# A helical minibinder at the surface of a Brix domain protein

Target sequence: MPTVLITTSRNTSNRVRSFVRDLHSVLPRSERFNRGGMNIKELVARISQSDAKAALVITMFKGNPRTIQILLPTGSIGATLFLESAILRREIIPDKGPRISGAISVCIEENTSQQARILADSLSELLDVMVSERTFPMCIGEKGRGQIELWLSSLPNGKILWTHYHALDAKEIGPRMRITKYERS

Starting binder sequence: SSEERRRAIERAMREVWLKLQREEEEIEEAPDPHPDKDSKKVVRAIREDMEADRKTFRALAAALRDARRQ

Here is the predicted structure of the unmutated complex.
Amino acid sequence: MPTVLITTSRNTSNRVRSFVRDLHSVLPRSERFNRGGMNIKELVARISQSDAKAALVITMFKGNPRTIQILLPTGSIGATLFLESAILRREIIPDKGPRISGAISVCIEENTSQQARILADSLSELLDVMVSERTFPMCIGEKGRGQIELWLSSLPNGKILWTHYHALDAKEIGPRMRITKYERS
Amino acid sequence: SSEERRRAIERAMREVWLKLQREEEEIEEAPDPHPDKDSKKVVRAIREDMEADRKTFRALAAALRDARRQ
């Protein structure tokens, strides 16, 4: 049973769909599906039927991912991440990347901004994973083959970096997002 | 001491990770492919440095795991 569903808005693009696939590949206990013509009522029903905590709905602007909306089983938007950029895995790893085995931790940079910490806590709750503070991304050394670290840190002007690293060798595997704002409702 | 060794390894890993971040930024700023051989040479050199740095990081991670078991 997935904890989180991942899909797009009805208005979407191949680039947004690729981003959804990339995001799904690094989020534990997640399920991806095509939005098609599904309206909000049908989407909410699917969240409830899956016993998921939420759906991540990636919206589009001019062909690019624009926001990630956290849609609750109640039908309300619990939060929205506003994206400045979303970089696909293939744009970060031009060759075949490492095999991803799906185990993940949420890591934040020590002394990061309050916004990044609030987002980390939200992701910890959504994904049922612990948050660790570190000076560099390192998930789990003892069992680290194929392990992925979800890394959150602060960027200038209050923005948040969200990216993903292969824990064994610190190779960035993406996707990578620069977030201008995390707005909770 | 054992604790001092673990801390030294962690500091080294942080330094290598920060270097990898700077190298990644240089790759992102590199121009698209074009006939200018200077930009191709720069990108290749950065990728070679990154590969060496990833090997160093992996070796340090293994050393840290061994040190934690002791």

The target is a Brix domain-containing protein from Candidatus Thorarchaeota. The site considered here includes aromatic and nonpolar residues (F136, P137, M138, W151 and Y165), a stretch of mixed charge from L168 to E172, the strand arginines R176 and R178, and a helical segment from R90 to I92. The binder has 70 residues, arranged as two helices joined by a loop.

All structures and binding changes are computed rather than measured, and reflect how a structure prediction rates each variant's interface. Each step makes one or two substitutions in the parent, the best design so far, and is compared with it. The starting design has no reliably predicted position on the target.

## Positions along the two helices

Consider E24S, in helix 1. Relative to the parent, predicted affinity is essentially neither raised nor lowered. The variant can be placed on the target, where S24 forms a hydrogen bond to target R176, but this contact brings no evident advantage. The starting design remains the parent.

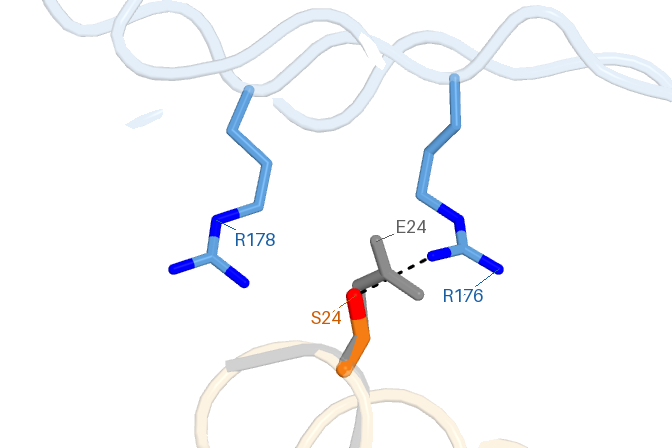
E24S near target R176 and R178, with the old side chain in gray, the new one in orange and target residues in blue. Dashes in these pictures mark polar contacts in a single prediction; the text follows the consensus of the predictions, so the two can differ.

Variant W17N+R58Y shows decreased predicted affinity relative to the parent. Helix 1 trades a large aromatic ring for a small amide, while helix 2 trades a positive charge for an aromatic ring. Neither design docks reliably, so no contacts account for the decline, and the pair is dropped.

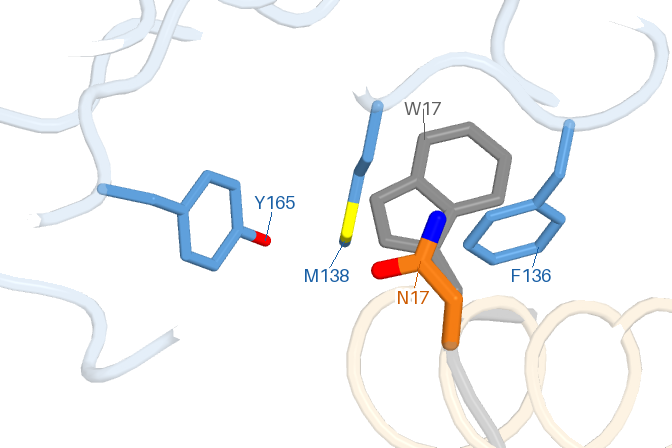
W17N, shown with target F136, M138 and Y165.

With M13N+E28M, modelled binding comes out weaker than for the parent. Both substitutions lie in helix 1, one making a nonpolar position polar and the other removing a negative charge. The binder's placement is still uncertain, and the two effects cannot be separated. Neither substitution is kept.

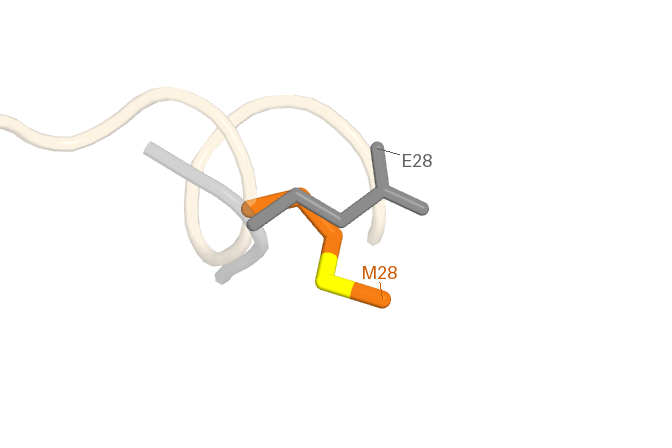
E28M, with no target residue near enough to be drawn.

The binder bearing E28Y+F57V is predicted to hold the target about as well as the parent. It gains a ring in helix 1 and loses one in helix 2, without settling into a defined position. A tie between two poorly placed designs says little about either residue, and the parent stays.

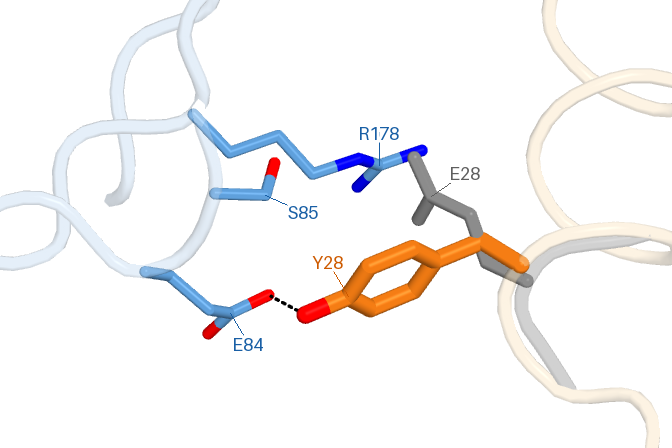
E28Y beside target E84, S85 and R178.

Consider R54W+R65I, both in helix 2. Computed affinity is lowered relative to the parent. Two charged side chains become hydrophobic, yet no dependable complex emerges. The added nonpolar surface does not help here, for reasons that cannot be traced to contacts, and both arginines are retained.

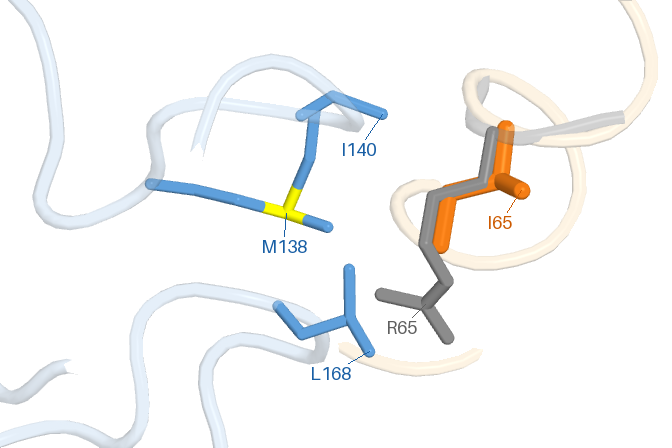
R65I, shown with target M138, I140 and L168.

## The surface around target F136

Variant W17F, in helix 1, has increased predicted affinity relative to the parent. Whereas the tryptophan design could not be placed, F17 now rests against target F136, P137, W151 and Y165. These aromatic and proline rings offer a nonpolar surface well suited to a phenyl group, and the larger indole may simply fit it less well. As the only substitution, W17F accounts for the gain, and this variant becomes the parent.

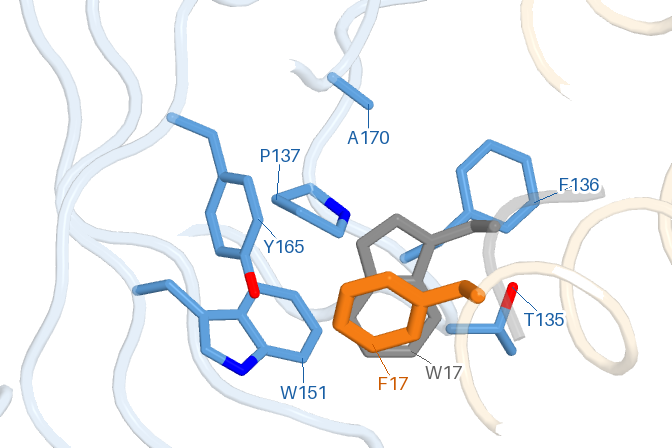
W17F among target T135, F136, P137, W151, Y165 and A170.

With M13W+F57Y, predicted binding comes out far weaker than for the parent. In the parent, M13 of helix 1 and F57 of helix 2 both lie against target F136 and M138, and F57 also reaches D169 and A170. The variant loses its defined placement. Both substitutions add bulk near the same target residues, so crowding is plausible, although either could be responsible. The pair is discarded.

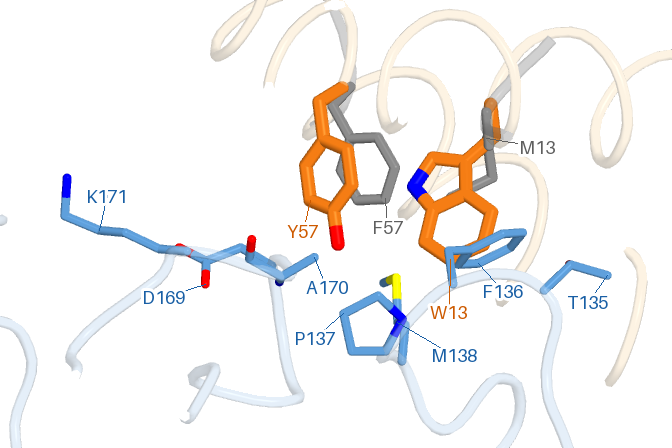
M13W+F57Y, with target residues including F136, M138, D169 and A170.

The binder bearing F57Q+R68F is expected to hold the target far less well than the parent. These helix 2 substitutions remove the ring that meets target F136, M138, D169 and A170, and replace the arginine that leans on target I140. No reliable docking remains. Glutamine is probably a poor replacement for a nonpolar ring here, but R68F may contribute, and neither is kept.

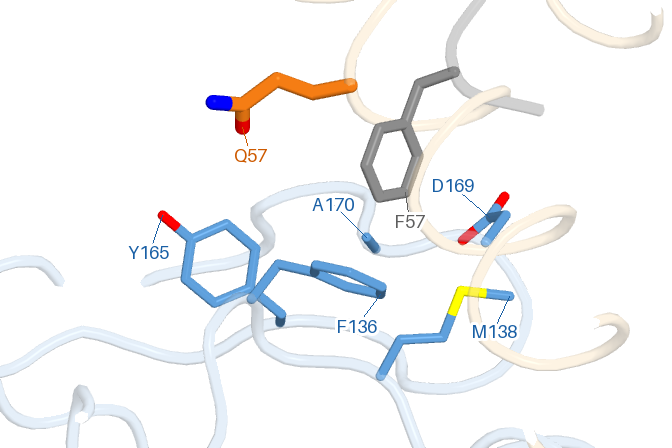
F57Q beside target F136, M138, Y165, D169 and A170.

Consider M13S alone. Relative to the parent, modelled affinity is lowered. Methionine contacts target F136 and M138, whereas the serine variant cannot be positioned with confidence. A short polar side chain presumably cannot cover this nonpolar surface, and M13 stays.

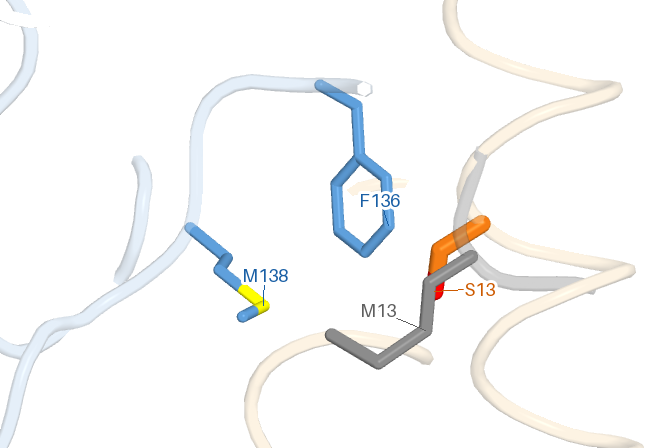
M13S, shown with target F136 and M138.

Variant M13I+F17W has decreased computed affinity relative to the parent. The packing of M13 and F17 around target F136 gives way to an uncertain placement. Restoring tryptophan undoes the earlier gain and could explain the result by itself, so the step says little about isoleucine at position 13. The parent is unchanged.

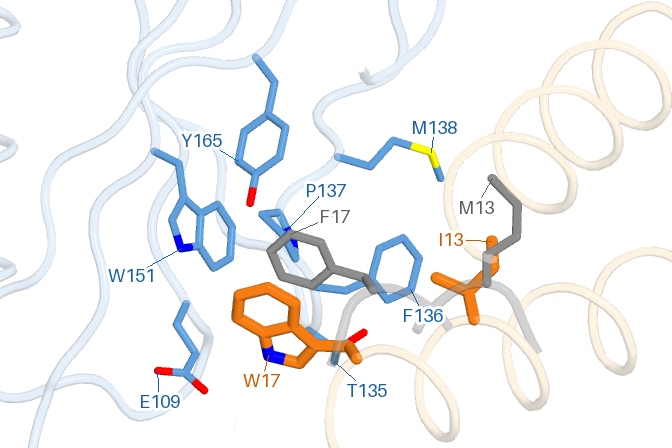
M13I+F17W, with target residues including F136, P137, M138, W151 and Y165.

## The binder loop and the edges of the aromatic surface

With E10K+P31R, predicted binding comes out stronger than for the parent. Position 10, in helix 1, only grazes target F136 as either glutamate or lysine. In the loop, P31 has no persistent target contact, whereas R31 lies against target E91 and hydrogen bonds to its backbone. Elsewhere, binder R65 loses its hydrogen bond to the target L168 backbone, and binder R68 leaves target I140. The long reach of arginine is a plausible source of the gain, but the charge reversal at position 10 may also matter. Both substitutions pass into the new parent.

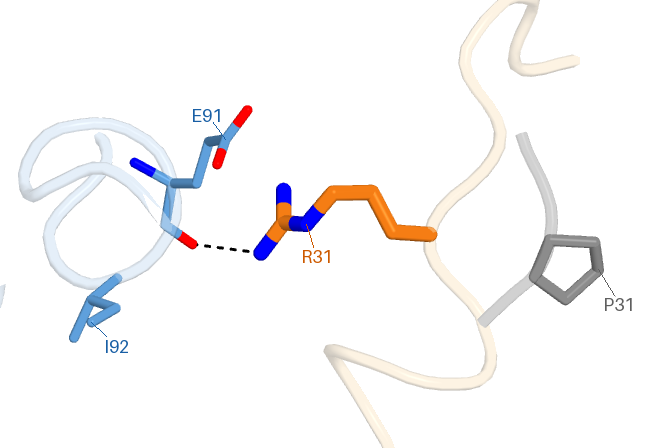
P31R beside target E91 and I92.

The binder bearing M13F+L64Y is predicted to hold the target less well than the parent. M13 touches target F136 in the parent, and L64, in helix 2, touches target I140. The variant docks differently, and neither new ring finds a steady partner. The rigid aromatics may not fit where the aliphatic side chains do, and the pair is set aside.

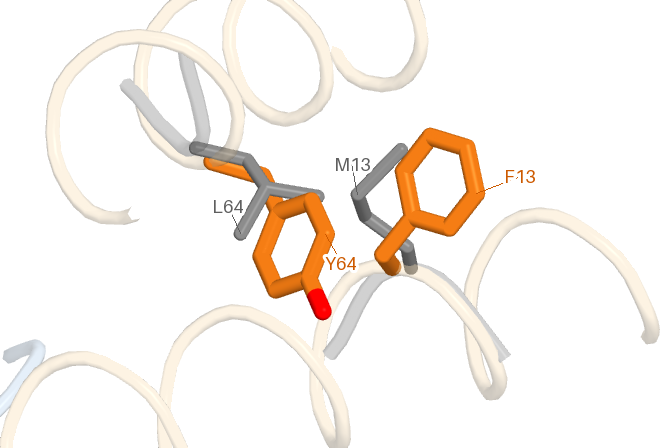
M13F+L64Y, with no target residue near enough to be drawn.

## The charged surfaces at target E91 and D169 to R178

Consider R54W, now on its own. Predicted affinity is sharply lowered relative to the parent. From helix 2, R54 forms a salt bridge with target D169, hydrogen bonds to that residue's backbone and lies along target K171. With tryptophan, the complex is no longer well defined. A bulky ring probably cannot reproduce this polar fit, and R54 remains.

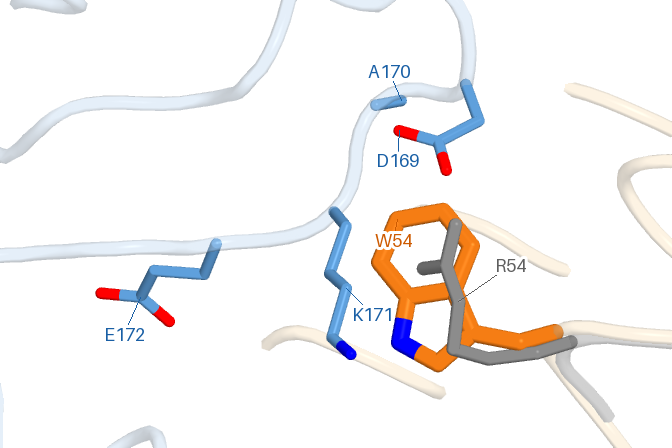
R54W beside target D169, A170, K171 and E172.

Variant R31Y+R54E shows greatly decreased modelled affinity relative to the parent. It replaces the arginines that bond to the target backbone at E91 and D169, and has no dependable placement. Glutamate cannot donate a side-chain hydrogen bond and may be repelled by D169, although its effect cannot be separated from that of R31Y. Neither is carried forward.

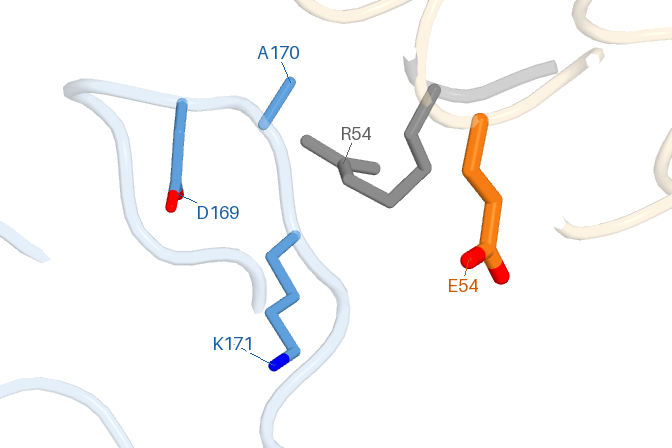
R54E, shown with target D169, A170 and K171.

With E24D+E25Q, both in helix 1, computed binding comes out far weaker than for the parent. Like E24, D24 forms a salt bridge with target R176 while sitting near the like charge of target E172. Q25 gains a hydrogen bond to target R178, which E25 only brushes. These local contacts do not explain so large a decline. However, the hydrogen bonds from binder Q21 to target Y165 and from binder R31 to the target E91 backbone disappear, which may reflect a wider disturbance. The parent stands.

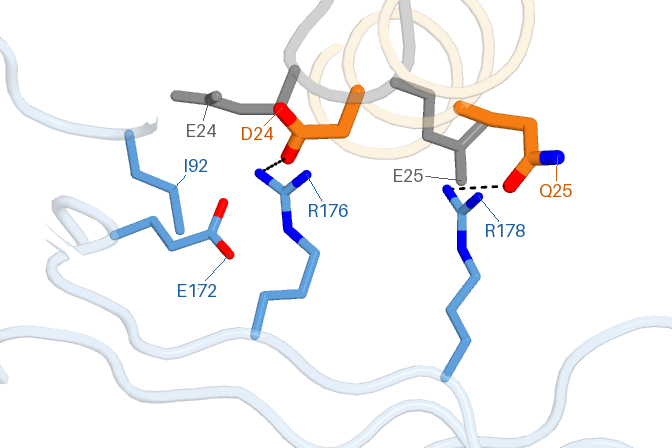
E24D+E25Q near target I92, E172, R176 and R178.

The binder bearing R31Q+L64R is expected to hold the target less well than the parent. It adopts another orientation, in which Q31 does not replace the loop contact with target E91 and R64 does not replace the leucine's packing against target I140. Either the shorter, neutral loop residue or the new charge on helix 2 could be the cause. Both are dropped.

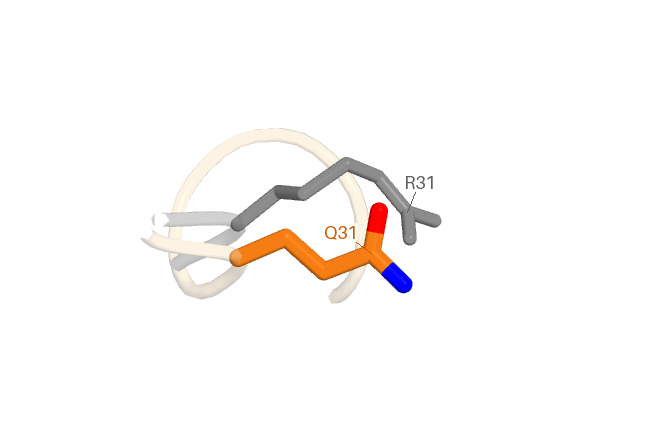
R31Q, with no target residue near enough to be drawn.

Consider R54K. Relative to the parent, predicted affinity is greatly lowered. The binder docks differently, and K54 keeps none of the arginine's contacts with target D169 and K171. Positive charge alone is therefore insufficient in this model. The geometry of the hydrogen bond to the target backbone may matter more, and the substitution is not retained.

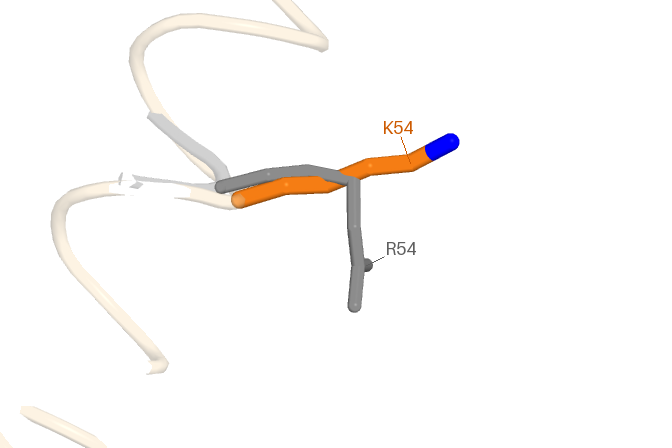
R54K, with no target residue near enough to be drawn.

Variant E24A+R54S has greatly increased predicted affinity relative to the parent. A24 gives up the salt bridge to target R176, but rests against target E172 without the glutamate's like charge. S54 gives up the salt bridge to target D169, yet keeps the backbone hydrogen bond and fits against D169 and K171. Elsewhere, binder K10, F17 and L20 gain packing against target F136, T135 and A170, respectively. The hydrogen bonds from binder Q21 to target Y165 and from binder R31 to the target E91 backbone are lost, as is the contact of binder F57 with target M138.

Smaller side chains may let the helices settle closer while relieving repulsion near E172. Neither substitution can take the credit alone, and E24S, which also removes that charge, gives no gain in the starting design. Both are carried forward.

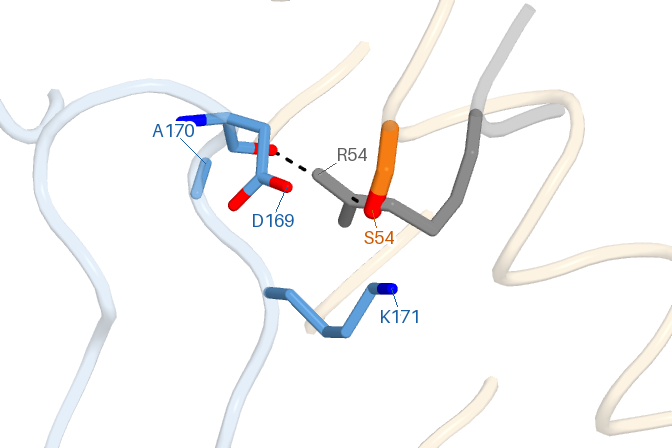
R54S beside target D169, A170 and K171.

## The interface as a whole

The best design overall is E10K+W17F+E24A+P31R+R54S. It has a confidently modelled interface and is predicted to bind far better than the starting design.

Final binder sequence: SSEERRRAIKRAMREVFLKLQREAEEIEEARDPHPDKDSKKVVRAIREDMEADSKTFRALAAALRDARRQ

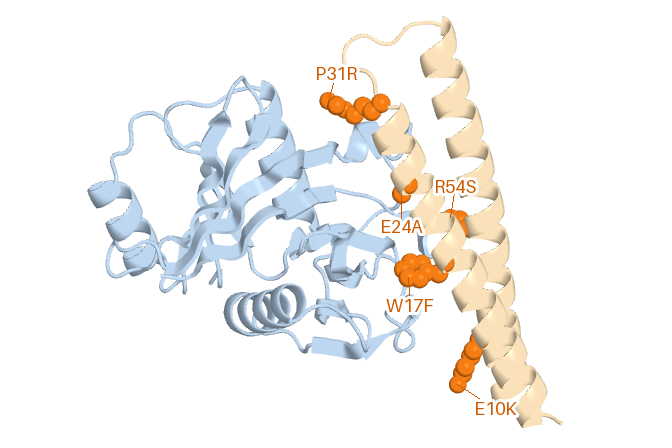
The final complex, with the target in pale blue, the binder in pale orange and side chains that differ from the start as orange spheres.

The predictions favor a nonpolar core around target F136. Phenylalanine at binder position 17 has the clearest support, and meets target T135, F136, P137, W151 and Y165. Binder K10, M13 and F57 also contact F136, while L20 and F57 cover target A170. Methionine is preferred to serine at position 13, and every paired substitution there also fares worse. Once the binder is docked, so do both pairs that replace F57.

Polar contacts surround this core. Binder R31 forms a salt bridge with target E91, despite lying near target R15. Binder E28 pairs with target R176 and R178, binder R14 with target E109, and binder E51 with target K171, while binder R47 hydrogen bonds to the target backbone from R90 to I92. These roles come from the final model, and no single substitution tests them.

Opposite target D169 to E172, the predictions favor two small residues together: alanine at binder position 24 and serine at 54. Serine and arginine, the two residues that work at 54, share a hydrogen bond to the D169 backbone, which appears more important than charge. The predictions argue against tryptophan at 17, serine at 13, and tryptophan or lysine at 54. On the weaker evidence of paired substitutions, they also discourage aromatic bulk at 13, aspartate at 24, glutamate at 54 and the loss of arginine at 31.